Mutating a helical minibinder against GreA

The target is the bacterial transcription elongation factor GreA: MGHMSEEKEYLSKEKFEELTKELDYLKSVRRKEIAEQLEFAKGLGDLSENAEYHEARQNQAETEERIAKLEQMIKNVVITEKHKGGSVGIGSTVVIVKGGEKSERHYQIVGSEETNTKESKISNKSPLGEAIMGKKKGDKISYETPAGAVEAKIVNVE

The starting design is an 84-residue minibinder: SNMEDEIRDVIDEIRRVINVIDQFIQYMRRRRREIRRRRGRRDAYDEYYERALRRFDIKIFANMIRILIRLIIELIELIRAARN

Modelled complex:
Amino acid sequence: MGHMSEEKEYLSKEKFEELTKELDYLKSVRRKEIAEQLEFAKGLGDLSENAEYHEARQNQAETEERIAKLEQMIKNVVITEKHKGGSVGIGSTVVIVKGGEKSERHYQIVGSEETNTKESKISNKSPLGEAIMGKKKGDKISYETPAGAVEAKIVNVE
Amino acid sequence: SNMEDEIRDVIDEIRRVINVIDQFIQYMRRRRREIRRRRGRRDAYDEYYERALRRFDIKIFANMIRILIRLIIELIELIRAARN
């Protein structure tokens, strides 16, 4: 169970650019704005009930948490491109057949922020998603479920 | 006297609060200029964070005004007491 590797974050180029711009804004603009809010709220200290100071501190914590999250996502990013080959990437629709079964199952691979089990959208970070990323039509995969390891074959990548 | 010291103290505090309010108005004017300079392209996060910032700034400003009004009322009461 010792998992030491960093988790990868799969993003489209467009989403990566958006998140990079948000990170730059938070570091170069928002931090300064919050620091100024803290200074003004502190300057009122004896004359206020400290509610504004407390709110500014909460805003600071939320901003620093978002910055840390974005920095981690960007550090571990793998930019997915629309592929011309048959390999599985973010946005791909994959058809698999589990070992011992004849029925086909269709899944769309999405980032963890876009999962929707009703629409058969699975995370690239789920056991199944991890097993199929980068694979091609005809590849065999194995992934863990609560009932044990499951073997499956990729029959199509769209 | 004790009453004169109290009046002087309140006047000094009013001056301090007025100076803080003036600095805050200058900060808000600078902030508005900075926002206008960034208008070449706006993403959803720009509008979200700018609205949150304005709501917070309005709260601080309203509180500064409330404090000033309280101090002015206190000063008036002290002056009335001093005049008999």
């Amino acid at each position: 169970m010792g998992h030491m590797s960093e988790e990868k974050e799969y993003l489209s180029k467009e989403k990566f650019e958006e998140l990079t711009k948000e990170l730059d804004y938070l570091k170069s603009v928002r931090r300064k704005e919050i620091a100024e809010q803290l200074e003004f709220a502190k300057g009122l200290g004896d004359l206020s009930e400290n509610a504004e100071y407390h709110e500014a501190r909460q805003n600071q914590a939320e901003t620093e948490e978002r910055i840390a999250k974005l920095e981690q996502m960007i550090k571990n990013v793998v930019i997915t491109e629309k592929h011309k080959g048959g390999s599985v990437g973010i946005g791909s629709t994959v058809v698999i057949v589990k070992g011992g079964e004849k029925s086909e199952r269709h899944y769309q691979i999405v980032g963890s922020e876009e999962t929707n089990t009703k629409e058969s959208k699975i995370s690239n970070k789920s056991p199944l998603g991890e097993a199929i990323m980068g694979k091609k039509k005809g590849d065999k995969i194995s992934y863990e479920t609560p009932a044990g390891a499951v073997e499956a074959k990729i029959v199509n990548v769209e | 006297s004790n009453m004169e010291d109290e009046i002087r103290d309140v006047i000094d505090e009013i001056r301090r609060v007025i100076n803080v309010i003036d600095q805050f108005i200058q900060y808000m004017r600078r902030r508005r200029r900075e926002i206008r300079r960034r208008r070449g392209r706006r993403d959803a996060y720009d509008e979200y964070y700018e609205r949150a910032l304005r709501r917070f700034d309005i709260k601080i400003f309203a509180n500064m005004i409330r404090i000033l009004i309280r101090l002015i009322i206190e000063l008036i009461e002290l002056i009335r007491a001093a005049r008999n």

The site is a mostly helical surface of GreA. Target Phe40, Ala41 and Leu44, with Leu47 in the adjoining loop, form a hydrophobic patch flanked by polar Glu33, Glu36, Gln37, Glu52 and Glu55, and Tyr25 lies further along. Binder helix 2 runs the length of the site, while helix 1 covers the region around target Phe40. All structures and binding effects here are computed predictions rather than laboratory measurements.

The first variant, N63R, replaces a helix 2 asparagine that rests against target Glu52. The way I see it, this is a non-event for predicted binding, and the parent sequence stays. The arginine reaches target Ser48 and forms a salt bridge with Glu52, but the cost of desolvating and ordering it may cancel the benefit.

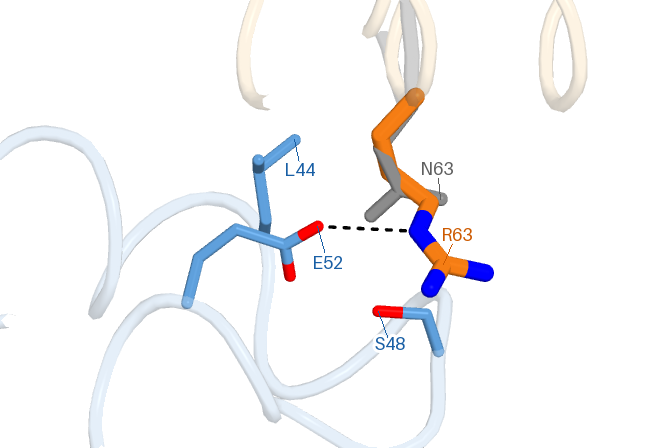
N63R, with the old side chain in gray, the new one in orange, and target Leu44, Ser48 and Glu52 in blue. Only one of the repeated predictions is pictured each time, with dashes for its possible hydrogen bonds; the text follows the consensus of the predictions, so the two can differ.

D46E lengthens a helix 2 aspartate that only grazes target Tyr25. The predicted binding outlook is positive, and D46E joins the parent sequence. Glu46 now lies against the tyrosine, probably thanks to its extra methylene, and binder Ile67 picks up target Ser48.

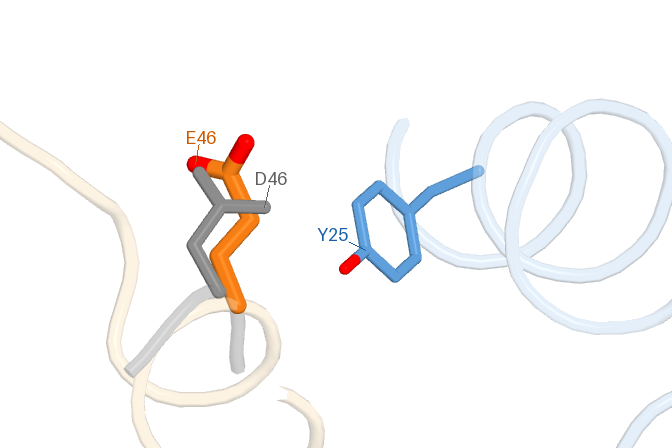
D46E beside target Tyr25.

E13V puts valine in place of a helix 1 glutamate that leans on target Leu47. In silico, affinity declines sharply relative to the parent sequence, and the mutation is dropped. The variant cannot be placed reliably on the target, so there are no new contacts to read. My guess is that the β-branched valine destabilizes the helix.

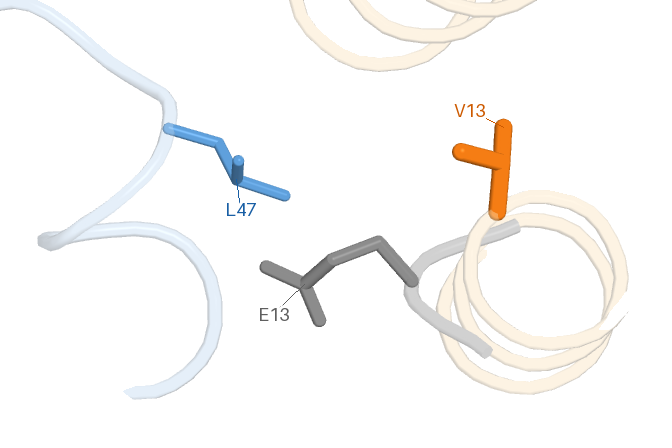
E13V laid onto the parent's pose, near target Leu47.

I60L changes a helix 2 isoleucine lying against target Phe40 and Glu52. Carrying it, the binder is improved in predicted binding, so it is kept. Leu60 retains Glu52 and trades Phe40 for target Ala41, suggesting that its shape suits this spot better. Elsewhere, binder Gln23 gains target Phe40, while binder Glu13 eases away from Leu47.

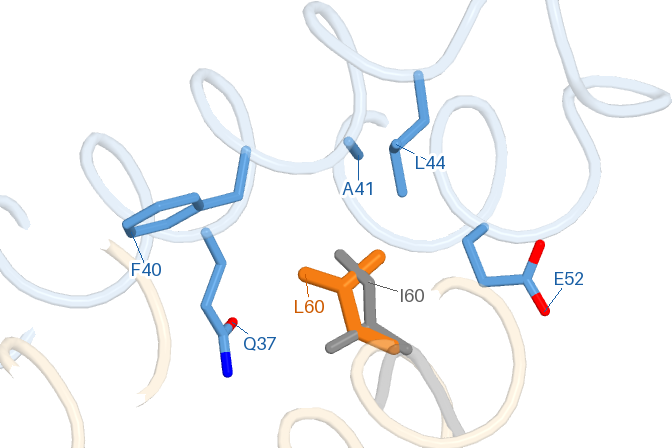
I60L among target Gln37, Phe40, Ala41, Leu44 and Glu52.

L53S shrinks a helix 2 leucine that contacts target Glu33 and Gln37, with a backbone hydrogen bond to the latter. I read the prediction as a gain for binding, and L53S enters the parent sequence. Ser53 hydrogen-bonds to both residues, and a small hydroxyl group plausibly suits these polar neighbors better than a hydrocarbon does.

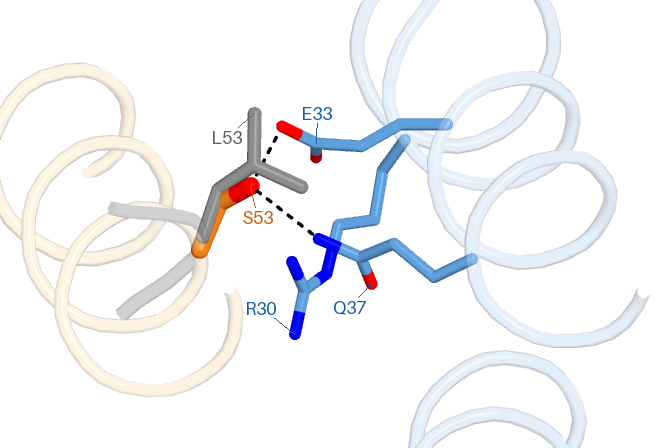
L53S with target Arg30, Glu33 and Gln37.

F24Y adds a hydroxyl to a helix 1 phenylalanine that sits against target Phe40. The computed outlook for binding is negative, so Phe24 stays. The tyrosine still meets Phe40, but binder Met64 no longer does, which suggests that the polar addition disturbs the hydrophobic cluster.

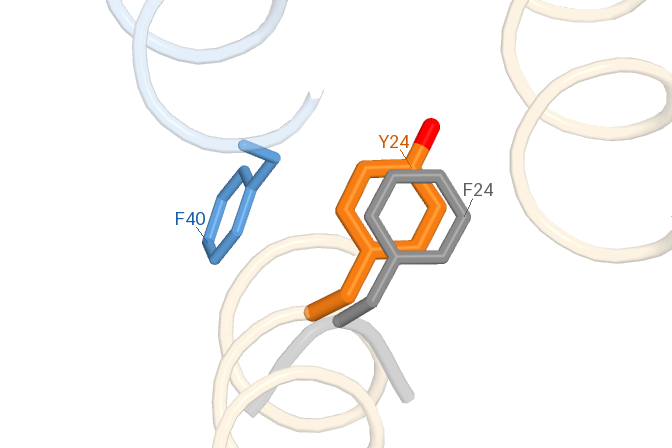
F24Y beside target Phe40.

N63T returns to binder Asn63, which now both touches and hydrogen-bonds to target Glu52. Modelled affinity is on par with the parent sequence, which is retained. Threonine makes the same interactions, so it appears to be an equivalent polar partner.

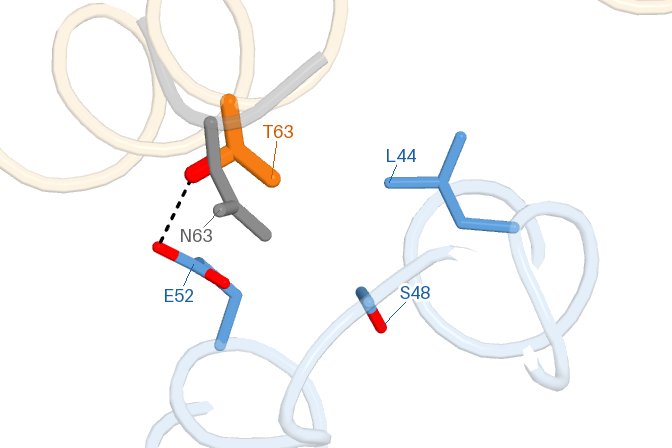
N63T with target Leu44, Ser48 and Glu52.

I67L alters a helix 2 isoleucine nestled against target Leu44, Leu47 and Ser48. With this mutation the binder is unchanged in predicted binding, and Ile67 remains. Leucine gives up Ser48 but holds both target leucines, which are probably the partners that matter.

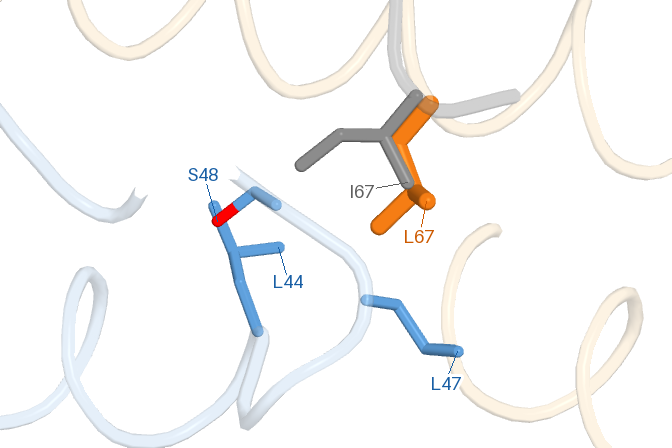
I67L with target Leu44, Leu47 and Ser48.

I67P puts proline at the same position, facing the same target residues. As I see it, this is a loss for predicted binding, and it is discarded. Pro67 reaches only target Leu47. Losing Leu44 is a likely cause, and proline, lacking a backbone amide hydrogen, may also distort helix 2. Binder Glu13 regains Leu47, evidently without compensating.

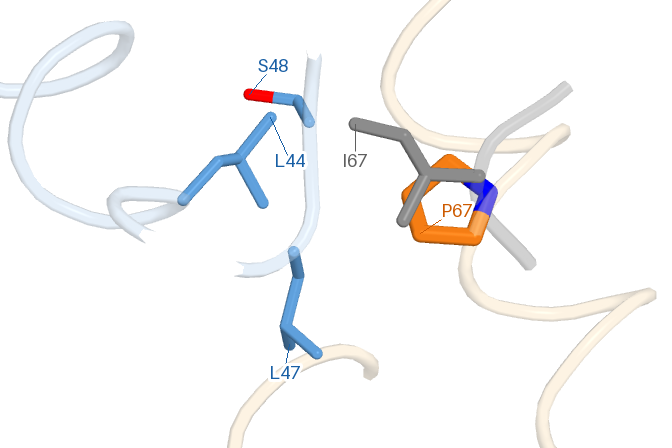
I67P with target Leu44, Leu47 and Ser48.

A52Q enlarges a helix 2 alanine that just brushes target Arg30. The predicted outlook is neutral, and the parent sequence stands. Glutamine engages Arg30 no more than alanine does, so its extra length seems to go unused.

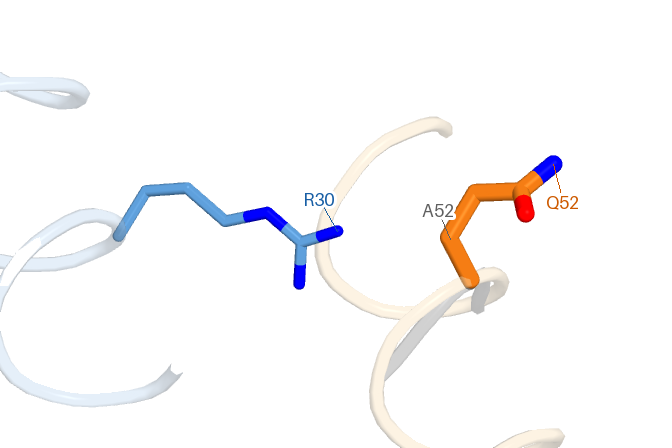
A52Q near target Arg30.

E13Q removes the charge from binder Glu13, by now only in glancing contact with target Leu47. In silico, affinity matches the parent sequence, which is kept. Gln13 is equally peripheral. Binder Arg16 loses its hydrogen bond to the target Gly43 backbone, and binder Asp57 comes near the like-charged target Glu33. The charge at position 13 looks dispensable here, consistent with valine's problem being structural, although the parent differs.

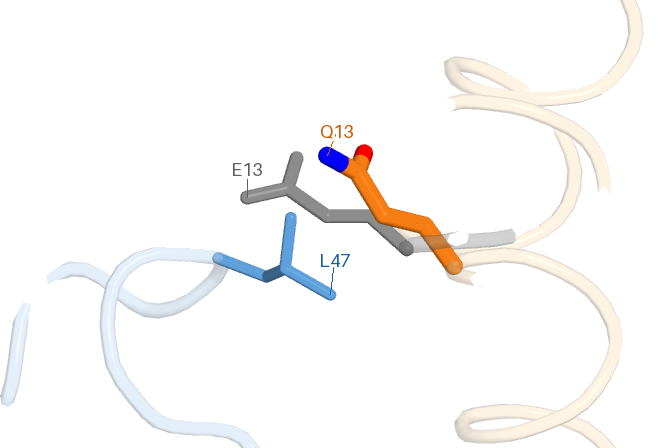
E13Q near target Leu47.

D57N neutralizes a helix 2 aspartate that hydrogen-bonds to target Gln37. Carrying it, the binder is expected to bind about as well as before, and Asp57 stays. Asparagine preserves the bond, which apparently needs no charge.

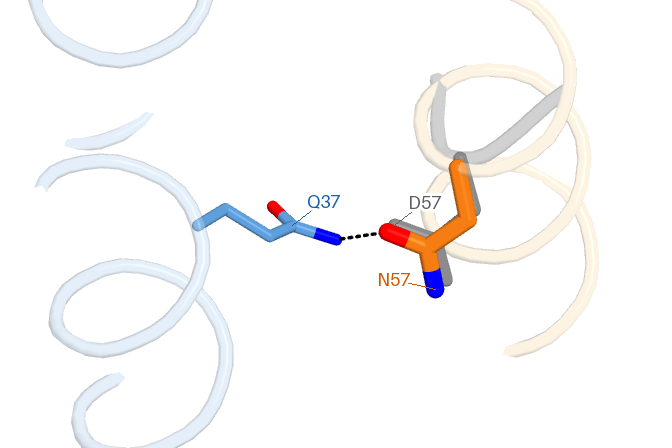
D57N beside target Gln37.

Q26R changes a helix 1 glutamine with no lasting contact to GreA. To my eye the prediction is a non-event for binding, and the mutation is not adopted. Arginine finds no stable partner either, presumably because the target is out of reach.

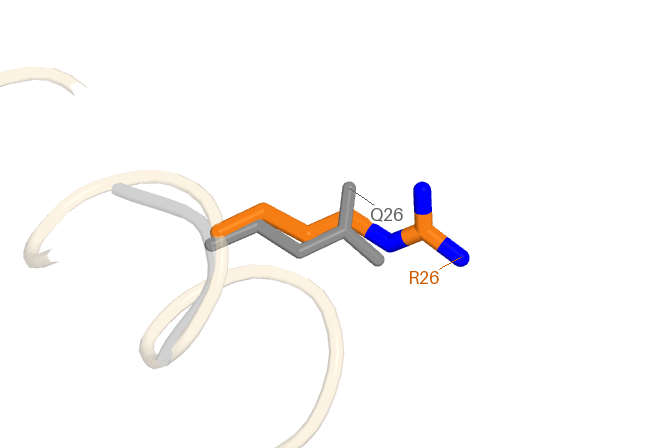
Q26R, with no target residue close enough to be drawn.

V20L extends a helix 1 valine at the fringe of target Phe40, Gly43 and Leu44. The modelled binding outlook is neutral, so Val20 remains. Leucine settles against all of them, and the contacts do not explain why that brings no gain.

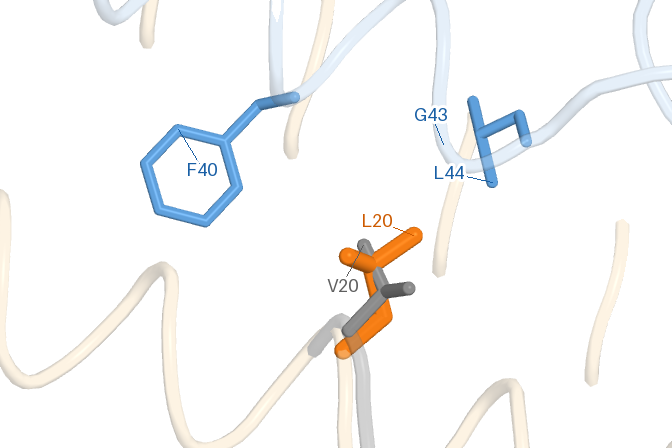
V20L with target Phe40, Gly43 and Leu44.

R70N shortens a helix 2 arginine that hydrogen-bonds to the backbone of target Leu47. Computed affinity is level with the parent sequence, which keeps Arg70. Asparagine has no steady hold on the target, while binder Glu13 returns to Leu47. The hydrogen bond may be worth little, or the two changes may offset each other.

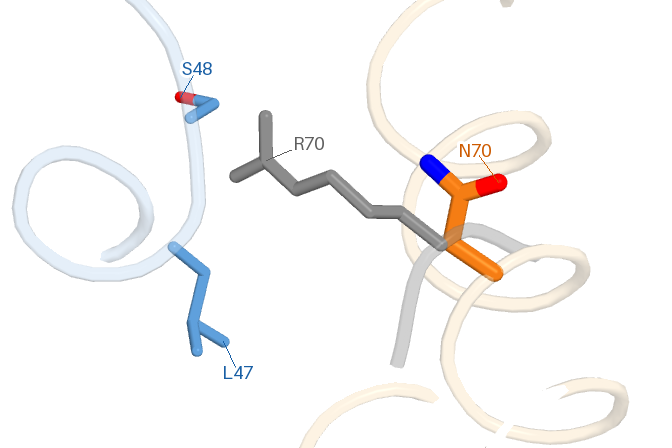
R70N near target Leu47 and Ser48.

L71N replaces a helix 2 leucine resting on target Leu47. With it, predicted binding is essentially unchanged, and the parent sequence stays. Asn71 disengages, binder Ile67 loses target Ser48, and binder Arg70 loses its bond to Leu47, so this edge of the interface seems to contribute little.

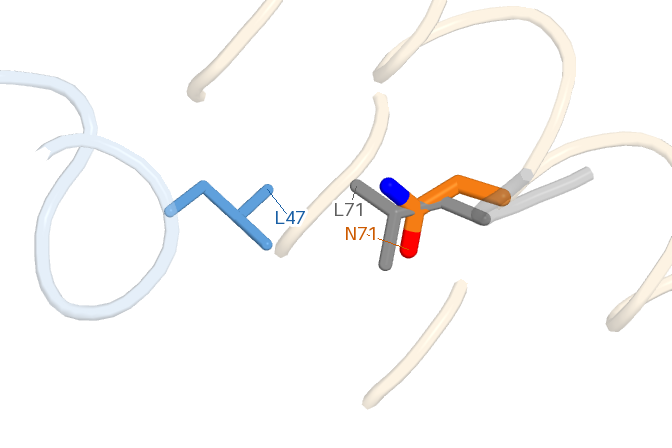
L71N near target Leu47.

F24K swaps binder Phe24, the ring against target Phe40, for lysine. I read this as a loss for predicted binding, and it is set aside. Lysine still lies along Phe40, but binder Ser53 and Asp57 lose their hydrogen bonds to target Gln37, and binder Leu60 leaves Ala41. As with tyrosine, a more polar residue here seems to unsettle helix 2's contacts.

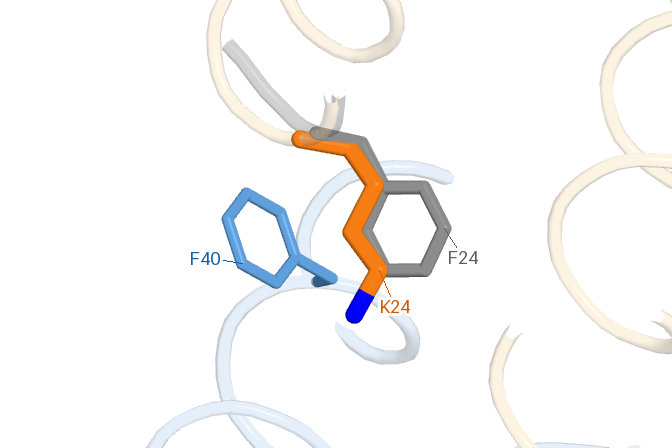
F24K beside target Phe40.

Y27N replaces a helix 1 tyrosine lying across target Glu36 and Phe40. The predicted outlook for binding is neutral, and Tyr27 is retained. Asparagine still touches Phe40 and now hydrogen-bonds to Glu36, which may make up for the missing ring. Binder Glu13 also regains target Leu47.

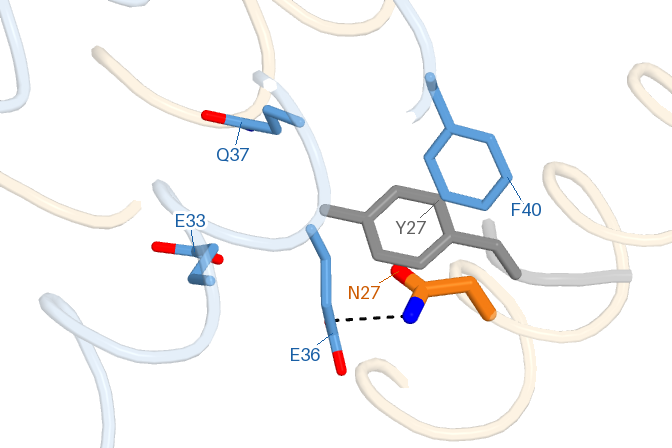
Y27N with target Glu33, Glu36, Gln37 and Phe40.

The best design is D46E/L53S/I60L, predicted to bind far better than the start, with a confidently modelled interface: SNMEDEIRDVIDEIRRVINVIDQFIQYMRRRRREIRRRRGRRDAYEEYYERASRRFDIKLFANMIRILIRLIIELIELIRAARN

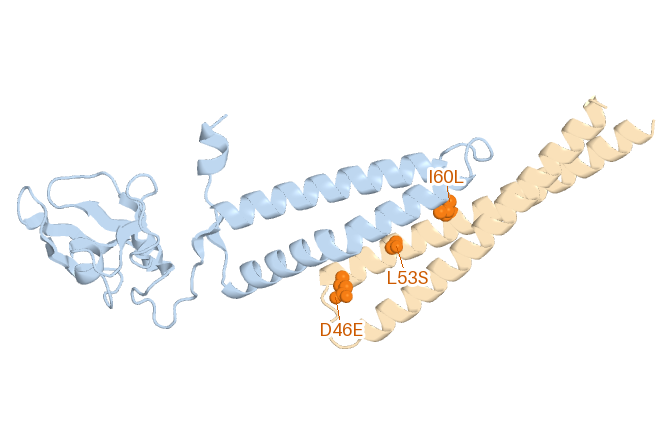
The final complex, with the target in pale blue, the binder in pale orange and the D46E/L53S/I60L side chains as orange spheres.

The predictions favor a binder that covers GreA's hydrophobic patch with nonpolar side chains: phenylalanine at binder position 24 against target Phe40, leucine at 60 against Ala41, and isoleucine or leucine at 67 against Leu44 and Leu47. Beside the patch, they favor a small hydrogen-bonding serine at 53 for target Glu33 and Gln37, and glutamate at 46 to reach Tyr25. Binder Tyr45, Tyr49, Phe56 and Met64 add packing, and Arg30, Arg31 and Lys59 pair with target glutamates, though no variant tests these positions.

The substitutions to avoid, by these predictions, are tyrosine or lysine at 24, proline at 67 and valine at 13. Binder positions 20, 26, 27, 52, 57, 63, 70 and 71 tolerate the mutations tried, and an extra salt bridge or packing contact there does not by itself raise predicted affinity.